Client: The target is a bacterial cation transport regulator: MPYDSRDDIPDSARKVLPPHARTIYKEAFNSAWDEYDKPGDRRGDSSREETGHAVAWKAVEAKYKKGDDGNWHPKS

The starting design is a nanobody: QLQLVESGGGLVQAGGSMRLSCAASRNIIFRNMGWHRQAPGKQRELVAKIFLSSTDYADSVKGRFTISRDNTKNTVYLQMNSLKVEDTAVYYCAAESFIDGQVYWGQGTQVTVSS

Here is the predicted structure of the unmutated complex.
């Protein structure tokens, strides 16, 4: 399911991402979710969620880096 | 289906400039977007790509070409400066699908550089 708020993203992401990165995560996930509509996959919604999370993390990693403390911080 | 429409091509003299546009039918913010070109009798080659703020260029166009985008218009641009006859090709806009890295292609726009 797409997320309504950056605070509704999975706890594992929400707990380590600053607010702007959470917004990026949510918007990237929802964008991929809205486009993924292939029938015939036995795990259709599961594959859709997995694709959404992969896209979301790729978008976050373009601008943020995981620090030694486990929290994410803007690159340079 | 994501649709891509290129525009802005045409005839230009060597040393000149030209700007190509690629309008997308869907949101492109989180997509790998790019420009490729194909000269007569040659294979299609990557020219430039952009993902968020990250860009990359073929060595043959570095310093002369700039890829950019306007997310509010769902449009990607290729600014081409200091054009050479060797840049003559059909230029294609490309967008990576979220699924398996499939690529959506535009129909292409012809760029012809005369000496």
């Amino acid at each position: 399911m797409p997320y309504d708020s950056r605070d509704d993203i999975p706890d594992s992401a929400r707990k380590v991402l600053p607010p702007h990165a959470r917004t990026i995560y949510k918007e990237a996930f929802n964008s991929a979710w809205d486009e993924y509509d292939k029938p015939g996959d036995r795990r259709g919604d599961s594959s859709r969620e997995e694709t959404g999370h992969a896209v979301a993390w790729k978008a976050v990693e373009a601008k943020y880096k995981k620090g030694d403390d486990g929290n994410w911080h803007p690159k340079s | 289906q994501l649709q891509l429409v290129e525009s802005g091509g045409g005839l230009v003299q060597a040393g000149g400039s030209m700007r190509l546009s690629c309008a997308a039918s869907r949101n492109i913010i989180f997509r790998n977007m790019g420009w490729h070109r194909q000269a007569p009798g040659k294979q299609r080659e990557l020219v430039a790509k952009i993902f968020l703020s990250s860009t990359d260029y073929a060595d043959s166009v570095k310093g002369r070409f700039t890829i950019s985008r306007d997310n509010t218009k769902n449009t990607v641009y290729l600014q081409m400066n200091s054009l050479k006859v060797e840049d003559t090709a059909v230029y294609y806009c490309a967008a990576e699908s979220f699924i398996d890295g499939q690529v959506y292609w535009g129909q292409g726009t012809q760029v012809t550089v005369s000496s």

How does it sit?

Consultant: All structures and binding effects here are computed estimates, with no experimental test behind them. Numbering is sequential along each chain, not an antibody scheme.

The nanobody meets a mostly helical surface. In CDR1, F30 rests against target E27, A28, S31 and A59, while R31 forms a salt bridge with target E35. In CDR2, F51 covers target K58, A59 and A62, and L52 also touches that A59. In CDR3, E96 pairs with target K58, F98 lies against target A32, E35 and V55, and I99 meets target Y36, in a loop.

Client: What do the binder substitutions N32W and L52N do in round one?

Consultant: They are predicted to be deleterious. N32 only grazes target K58, while L52 provides a nonpolar contact with target A59. The variant has no reliable placement, so crowding by tryptophan and loss of the leucine contact are both just possibilities. The starting design remains the baseline.

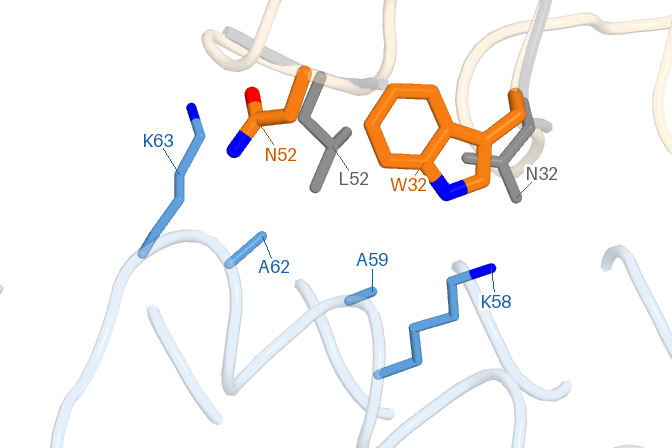
L52N and N32W laid onto the earlier pose, with old side chains gray, new ones orange, and target K58, A59, A62 and K63 blue. Only one of the repeated predictions is pictured each time, with dashes for its possible hydrogen bonds; the discussion ignores those that don't recur across predictions.

Client: And F51Y with S53D?

Consultant: This pair is predicted to be strongly beneficial. Y51 keeps an aromatic ring against target K58 and A62 and adds a hydrogen bond to the target's A59 backbone. Where serine hardly reaches target K63, D53 forms a salt bridge. Either polar interaction could explain the gain, and both substitutions enter the baseline.

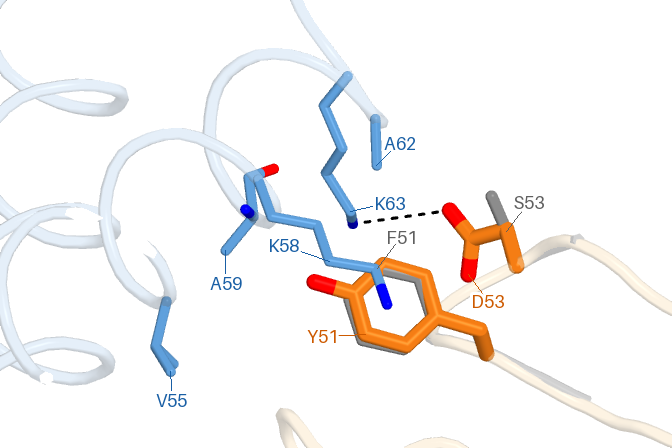
F51Y and S53D beside target K58, A59, A62 and K63.

Client: How about N27D, R31K, Y51K and F98L?

Consultant: Together they are predicted to be strongly deleterious. No dependable pose emerges. N27 barely meets target S31, but the other positions supply the bridge to target E35 and aromatic packing around target A62 and V55. Disturbing these probably matters more, though no single substitution can be blamed.

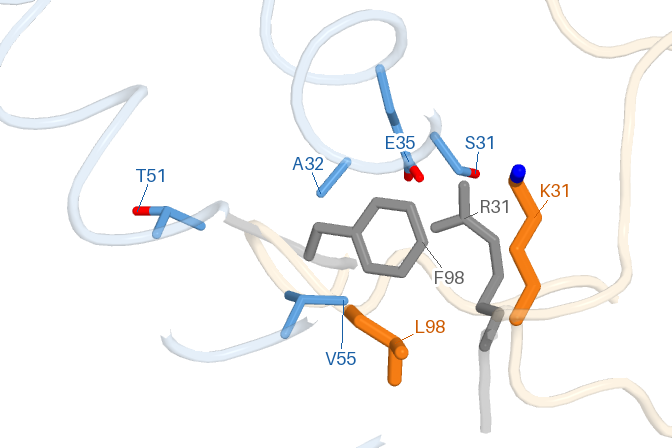
F98L and R31K near target S31, A32, E35 and V55.

Client: What happens with Y51F and F98P?

Consultant: The effect is predicted to be strongly deleterious, with the pose uncertain. Phenylalanine lacks the hydroxyl for bonding to target A59. Proline removes the ring lying on target A32, E35 and V55, and its restricted backbone may reshape CDR3.

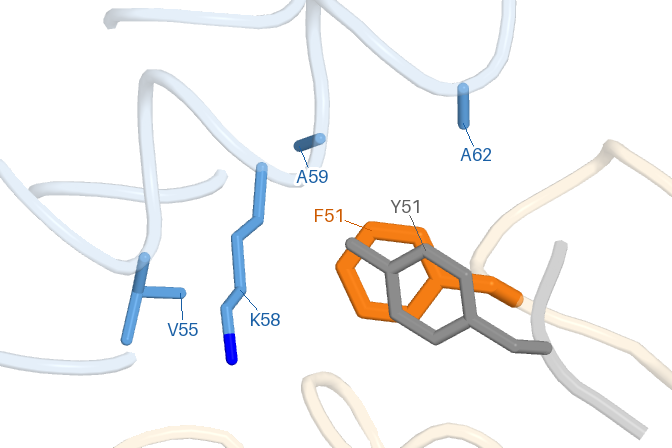
Y51F with target V55, K58, A59 and A62.

Client: Round five brings N32D, F98L and G101D. How does it fare?

Consultant: It is predicted to be beneficial and becomes the baseline. D32 turns a glancing contact with target K58 into a salt bridge. L98 fits against target S31, A32 and E35, and its backbone hydrogen-bonds to that glutamate. Nearby, binder S97 gains a hydrogen bond to target E35, and binder I99 reaches target E35 and T51. Position 101 has no steady contact before or after, so charge pairing and a resettled CDR3 seem the likelier causes.

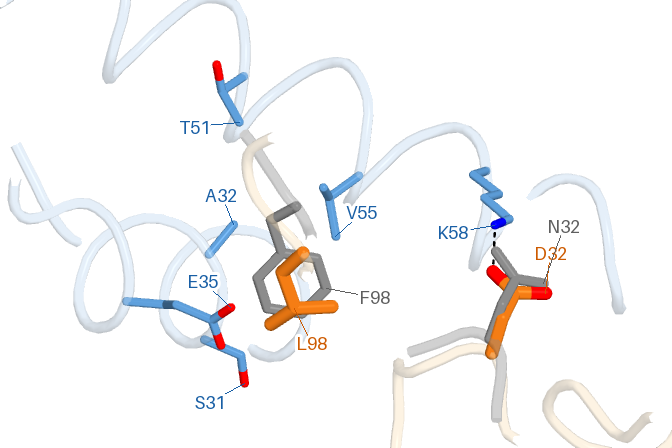
F98L and N32D among target S31, A32, E35, T51 and K58.

Client: What about Y51E and L98S?

Consultant: These are predicted to be strongly deleterious. The variant cannot be placed with confidence. Glutamate gives up the ring covering target K58, A59 and A62, and serine offers little to pack against target A32. These alanine-bearing patches probably prefer larger nonpolar surfaces.

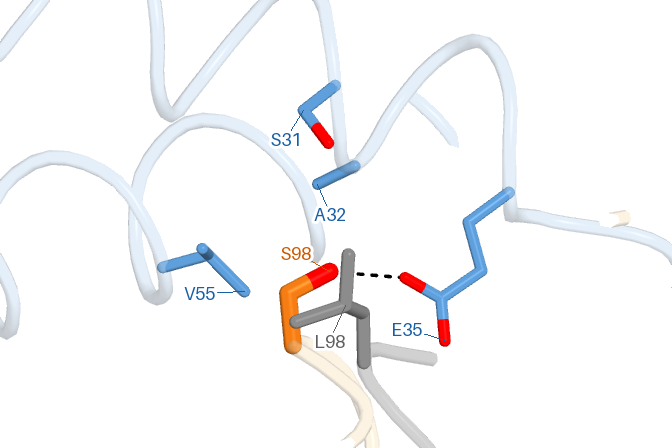
L98S beside target S31, A32, E35 and V55.

Client: And F30N, R31Y and L98R?

Consultant: That combination is predicted to be deleterious. N30 hydrogen-bonds to the backbone of target A28, Y31 replaces the salt bridge to target E35 with a hydrogen bond and packing, and R98 only skims target V55 and K58. The pose shifts: binder R26 picks up target E35, but binder D32 and Y51 lose target K58, and binder S97 loses its hydrogen bond. The new contacts apparently fail to repay those losses.

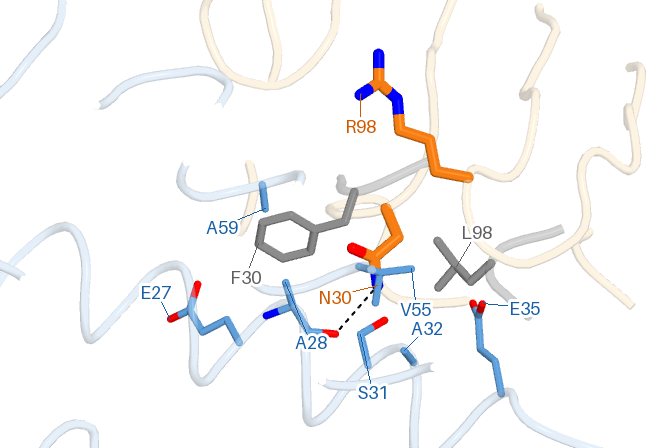
F30N and L98R with target E27, A28, E35, V55 and A59.

Client: What comes of R31N, L52G and I99V?

Consultant: They are predicted to be strongly deleterious, leaving no trustworthy pose. Each shortens a contacting side chain. Asparagine cannot form the salt bridge to target E35, glycine has nothing to lay on target A59, and valine offers less to target Y36 and T51. The losses may add up.

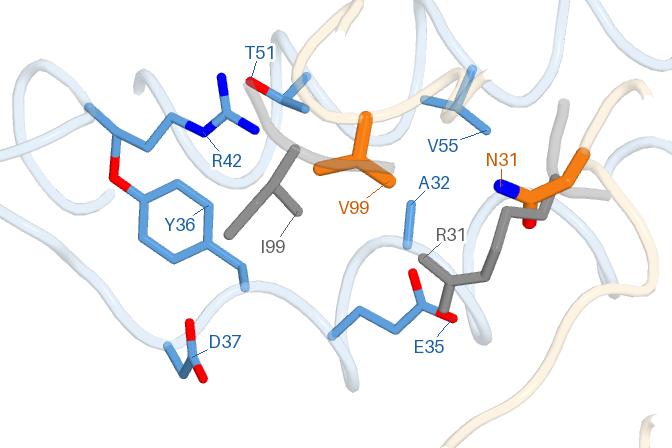
I99V and R31N near target E35, Y36 and T51.

Client: How do S97K and D100Q compare with the baseline?

Consultant: The pair is predicted to be deleterious. K97 loses serine's hydrogen bond to target E35 and finds no steady partner, while binder I99 slips off the same glutamate. Position 100 brushes target K38 either way, which points tentatively to S97K. A positive charge near an acid does not guarantee a salt bridge.

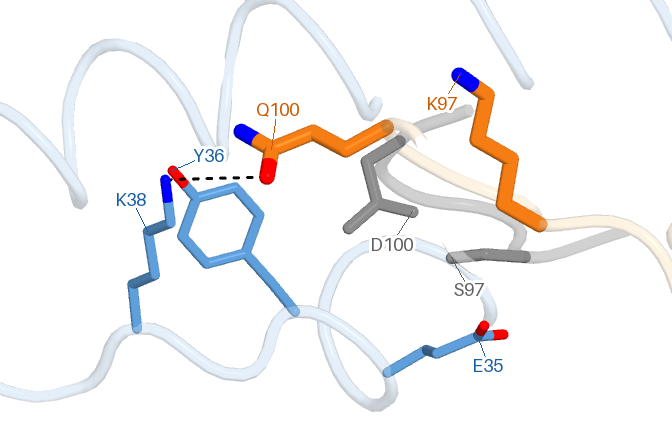
S97K and D100Q beside target E35, Y36 and K38.

Client: Round ten has R26K and Y51L. What is the result?

Consultant: This round is predicted to be strongly deleterious. L51 still touches target K58 and A62 but loses both packing and hydrogen bonding at target A59. K26 gives up only faint contacts with target D34 and E35, so the missing tyrosine is the more plausible cause.

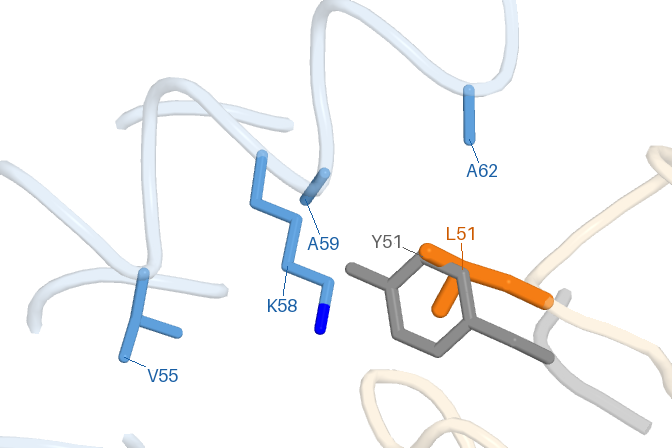
Y51L against target V55, K58, A59 and A62.

Client: What about Y51F, S97T and I99T?

Consultant: The set is predicted to be deleterious. F51 preserves the packing but not the hydrogen bond to target A59. T97 no longer bonds to target E35, and T99 trades isoleucine's packing for marginal contacts. Binder R31 switches from target E35 to D37, and although binder R26 takes over, L98 loses its backbone bond to that glutamate. Both CDR2 and CDR3 may contribute to the decline.

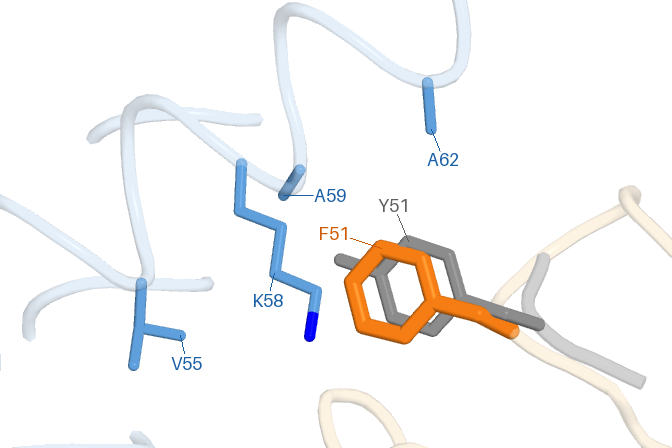
Y51F alongside target V55, K58, A59 and A62.

Client: And R26H, Y51Q, L98R and D100W?

Consultant: Their joint effect is predicted to be strongly deleterious. No clear binding arrangement results. Binder positions 26 and 100 are peripheral in the baseline, so suspicion falls on removing the ring over target A59 and putting a long, charged side chain beside target A32.

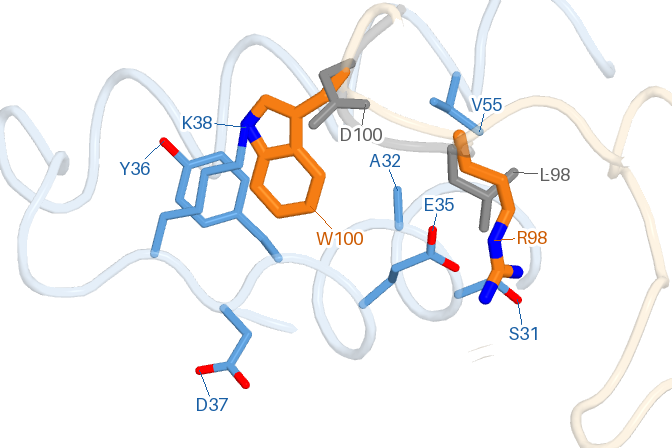
L98R and D100W laid onto the earlier pose, near target A32, E35 and K38.

Client: What do R31Y, Y51F, L98W and D100N give?

Consultant: A variant whose changes are predicted to be strongly deleterious, and whose placement is unresolved. It lacks the charge that pairs with target E35 and the hydroxyl that bonds to target A59. Tryptophan may also be too bulky where leucine meets target S31 and A32.

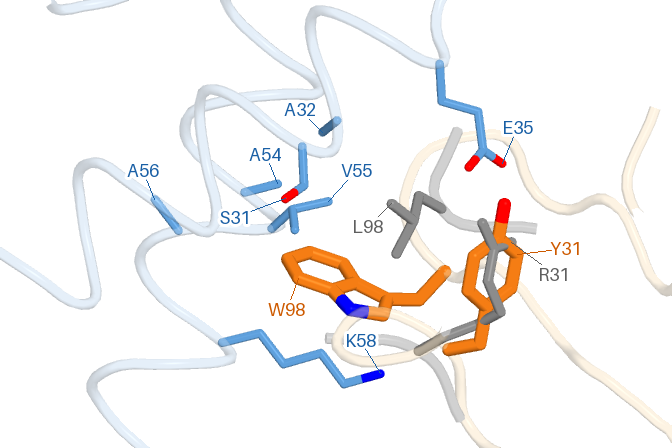
L98W and R31Y overlaid on the earlier pose, with target S31, A32, E35 and V55.

Client: How about D32Q with I99Y?

Consultant: These too are predicted to be strongly deleterious. Neutral glutamine cannot keep the salt bridge to target K58, and tyrosine may not fit where isoleucine nestles against target E35, Y36 and T51. Without a credible pose, both explanations remain inferences.

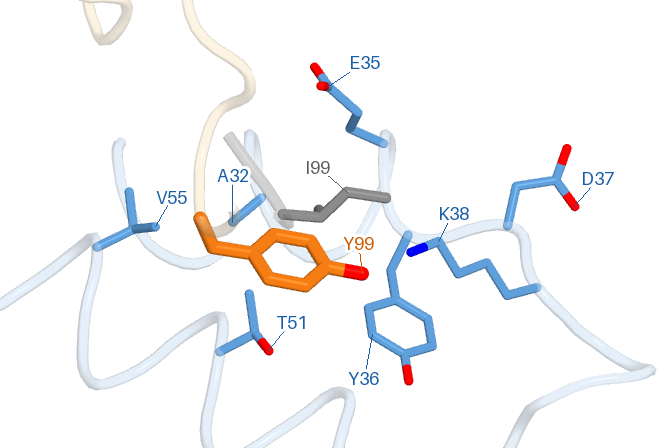
I99Y superimposed on the earlier pose, among target E35, Y36 and T51.

Client: And D32Y, Y51F and L98F?

Consultant: This trio is predicted to be strongly deleterious, again with no settled pose. The starting design accommodates phenylalanine at both 51 and 98, which casts suspicion on D32Y, a bulky replacement for the partner of target K58. The reversions may also surrender earlier gains.

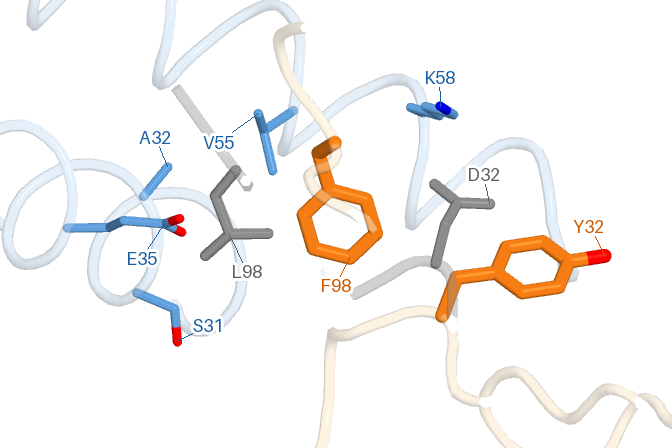
L98F and D32Y near target A32, E35, V55 and K58.

Client: What happens with R26K, S54I, D100G and Q102R?

Consultant: They are predicted to be beneficial, and all join the baseline. I54 adds nonpolar packing on target A62, where serine has no steady contact. K26 only grazes target E35, and neither G100 nor R102 holds on to the target. Binder L98 gains target Y36 but leaves target S31, and the hydrogen bonds from binder S97 and L98 to target E35 disappear. The isoleucine is a plausible contributor, though its effect is not isolated.

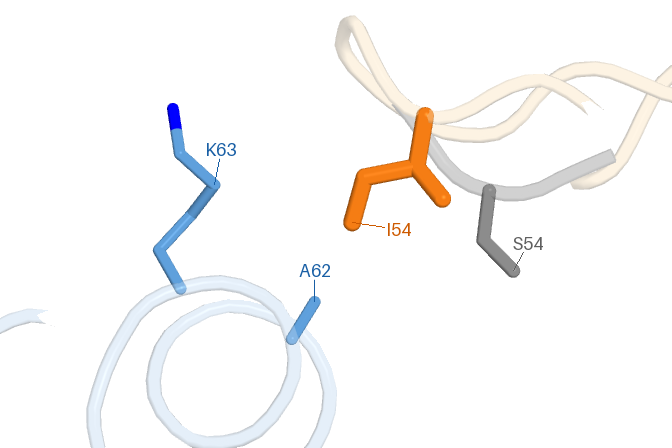
S54I beside target A62 and K63.

Client: What about K26R, F30L, L98F and D101Y?

Consultant: The combination is predicted to be strongly deleterious, so the baseline stands. The variant has no convincing pose. Leucine may cover target E27, A28 and A59 less well than the F30 ring, and phenylalanine at 98 may disturb the fit against target A32, E35, Y36 and V55. The other two positions have little or no contact to lose.

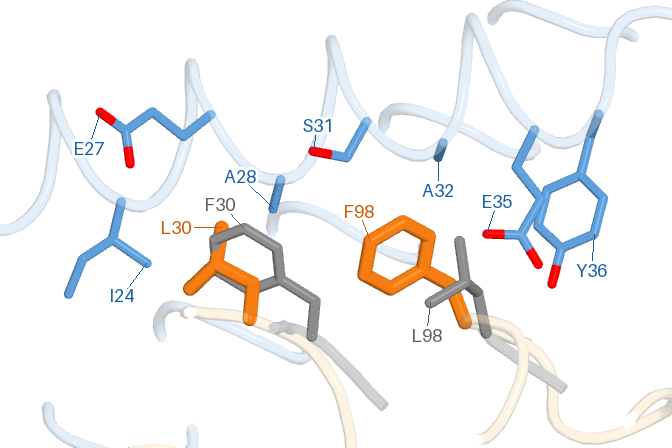
L98F and F30L with target E27, A28, A32, E35 and Y36.

Client: Which design is best overall?

Consultant: The one from round sixteen: QLQLVESGGGLVQAGGSMRLSCAASKNIIFRDMGWHRQAPGKQRELVAKIYLDITDYADSVKGRFTISRDNTKNTVYLQMNSLKVEDTAVYYCAAESLIGDRVYWGQGTQVTVSS

It carries R26K, N32D, F51Y, S53D, S54I, F98L, D100G, G101D and Q102R. Relative to the start, these are predicted to be strongly beneficial, and the interface is modelled with confidence.

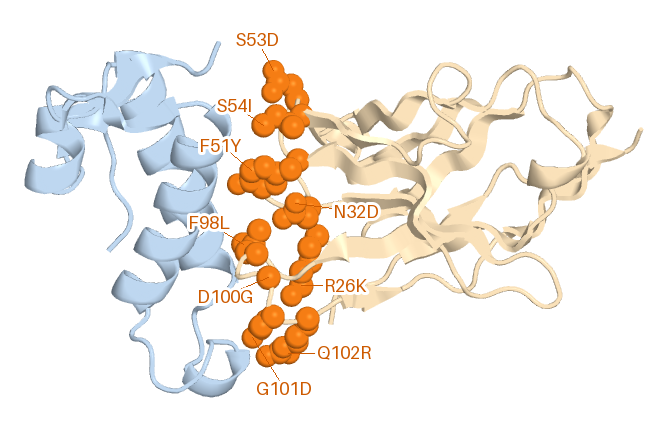
The whole final complex, with the target pale blue, the binder pale orange, and side chains that differ from the start as orange spheres.

Client: What does this target want from a binder?

Consultant: The predictions favor nonpolar cover for its helical alanines, with complementary charges alongside. Binder F30 covers target A28 and A59, I54 meets target A62, and L52 leans on target K63. Binder Y51 combines ring packing with a hydrogen bond to the target's A59 backbone, and every variant replacing it fares worse. In CDR3, branched aliphatic L98 and I99 suit the patch around target A32, Y36 and V55. The favored charges are binder R31 opposite target E35, and binder D32 and D53 opposite target K58 and K63.

The predictions argue against removing those charges, losing the ring at binder position 30 or the hydroxyl at 51, shrinking or enlarging I99, and putting proline, serine, arginine or tryptophan at 98. Because every round combines substitutions, each of these preferences is an inference from the overall pattern.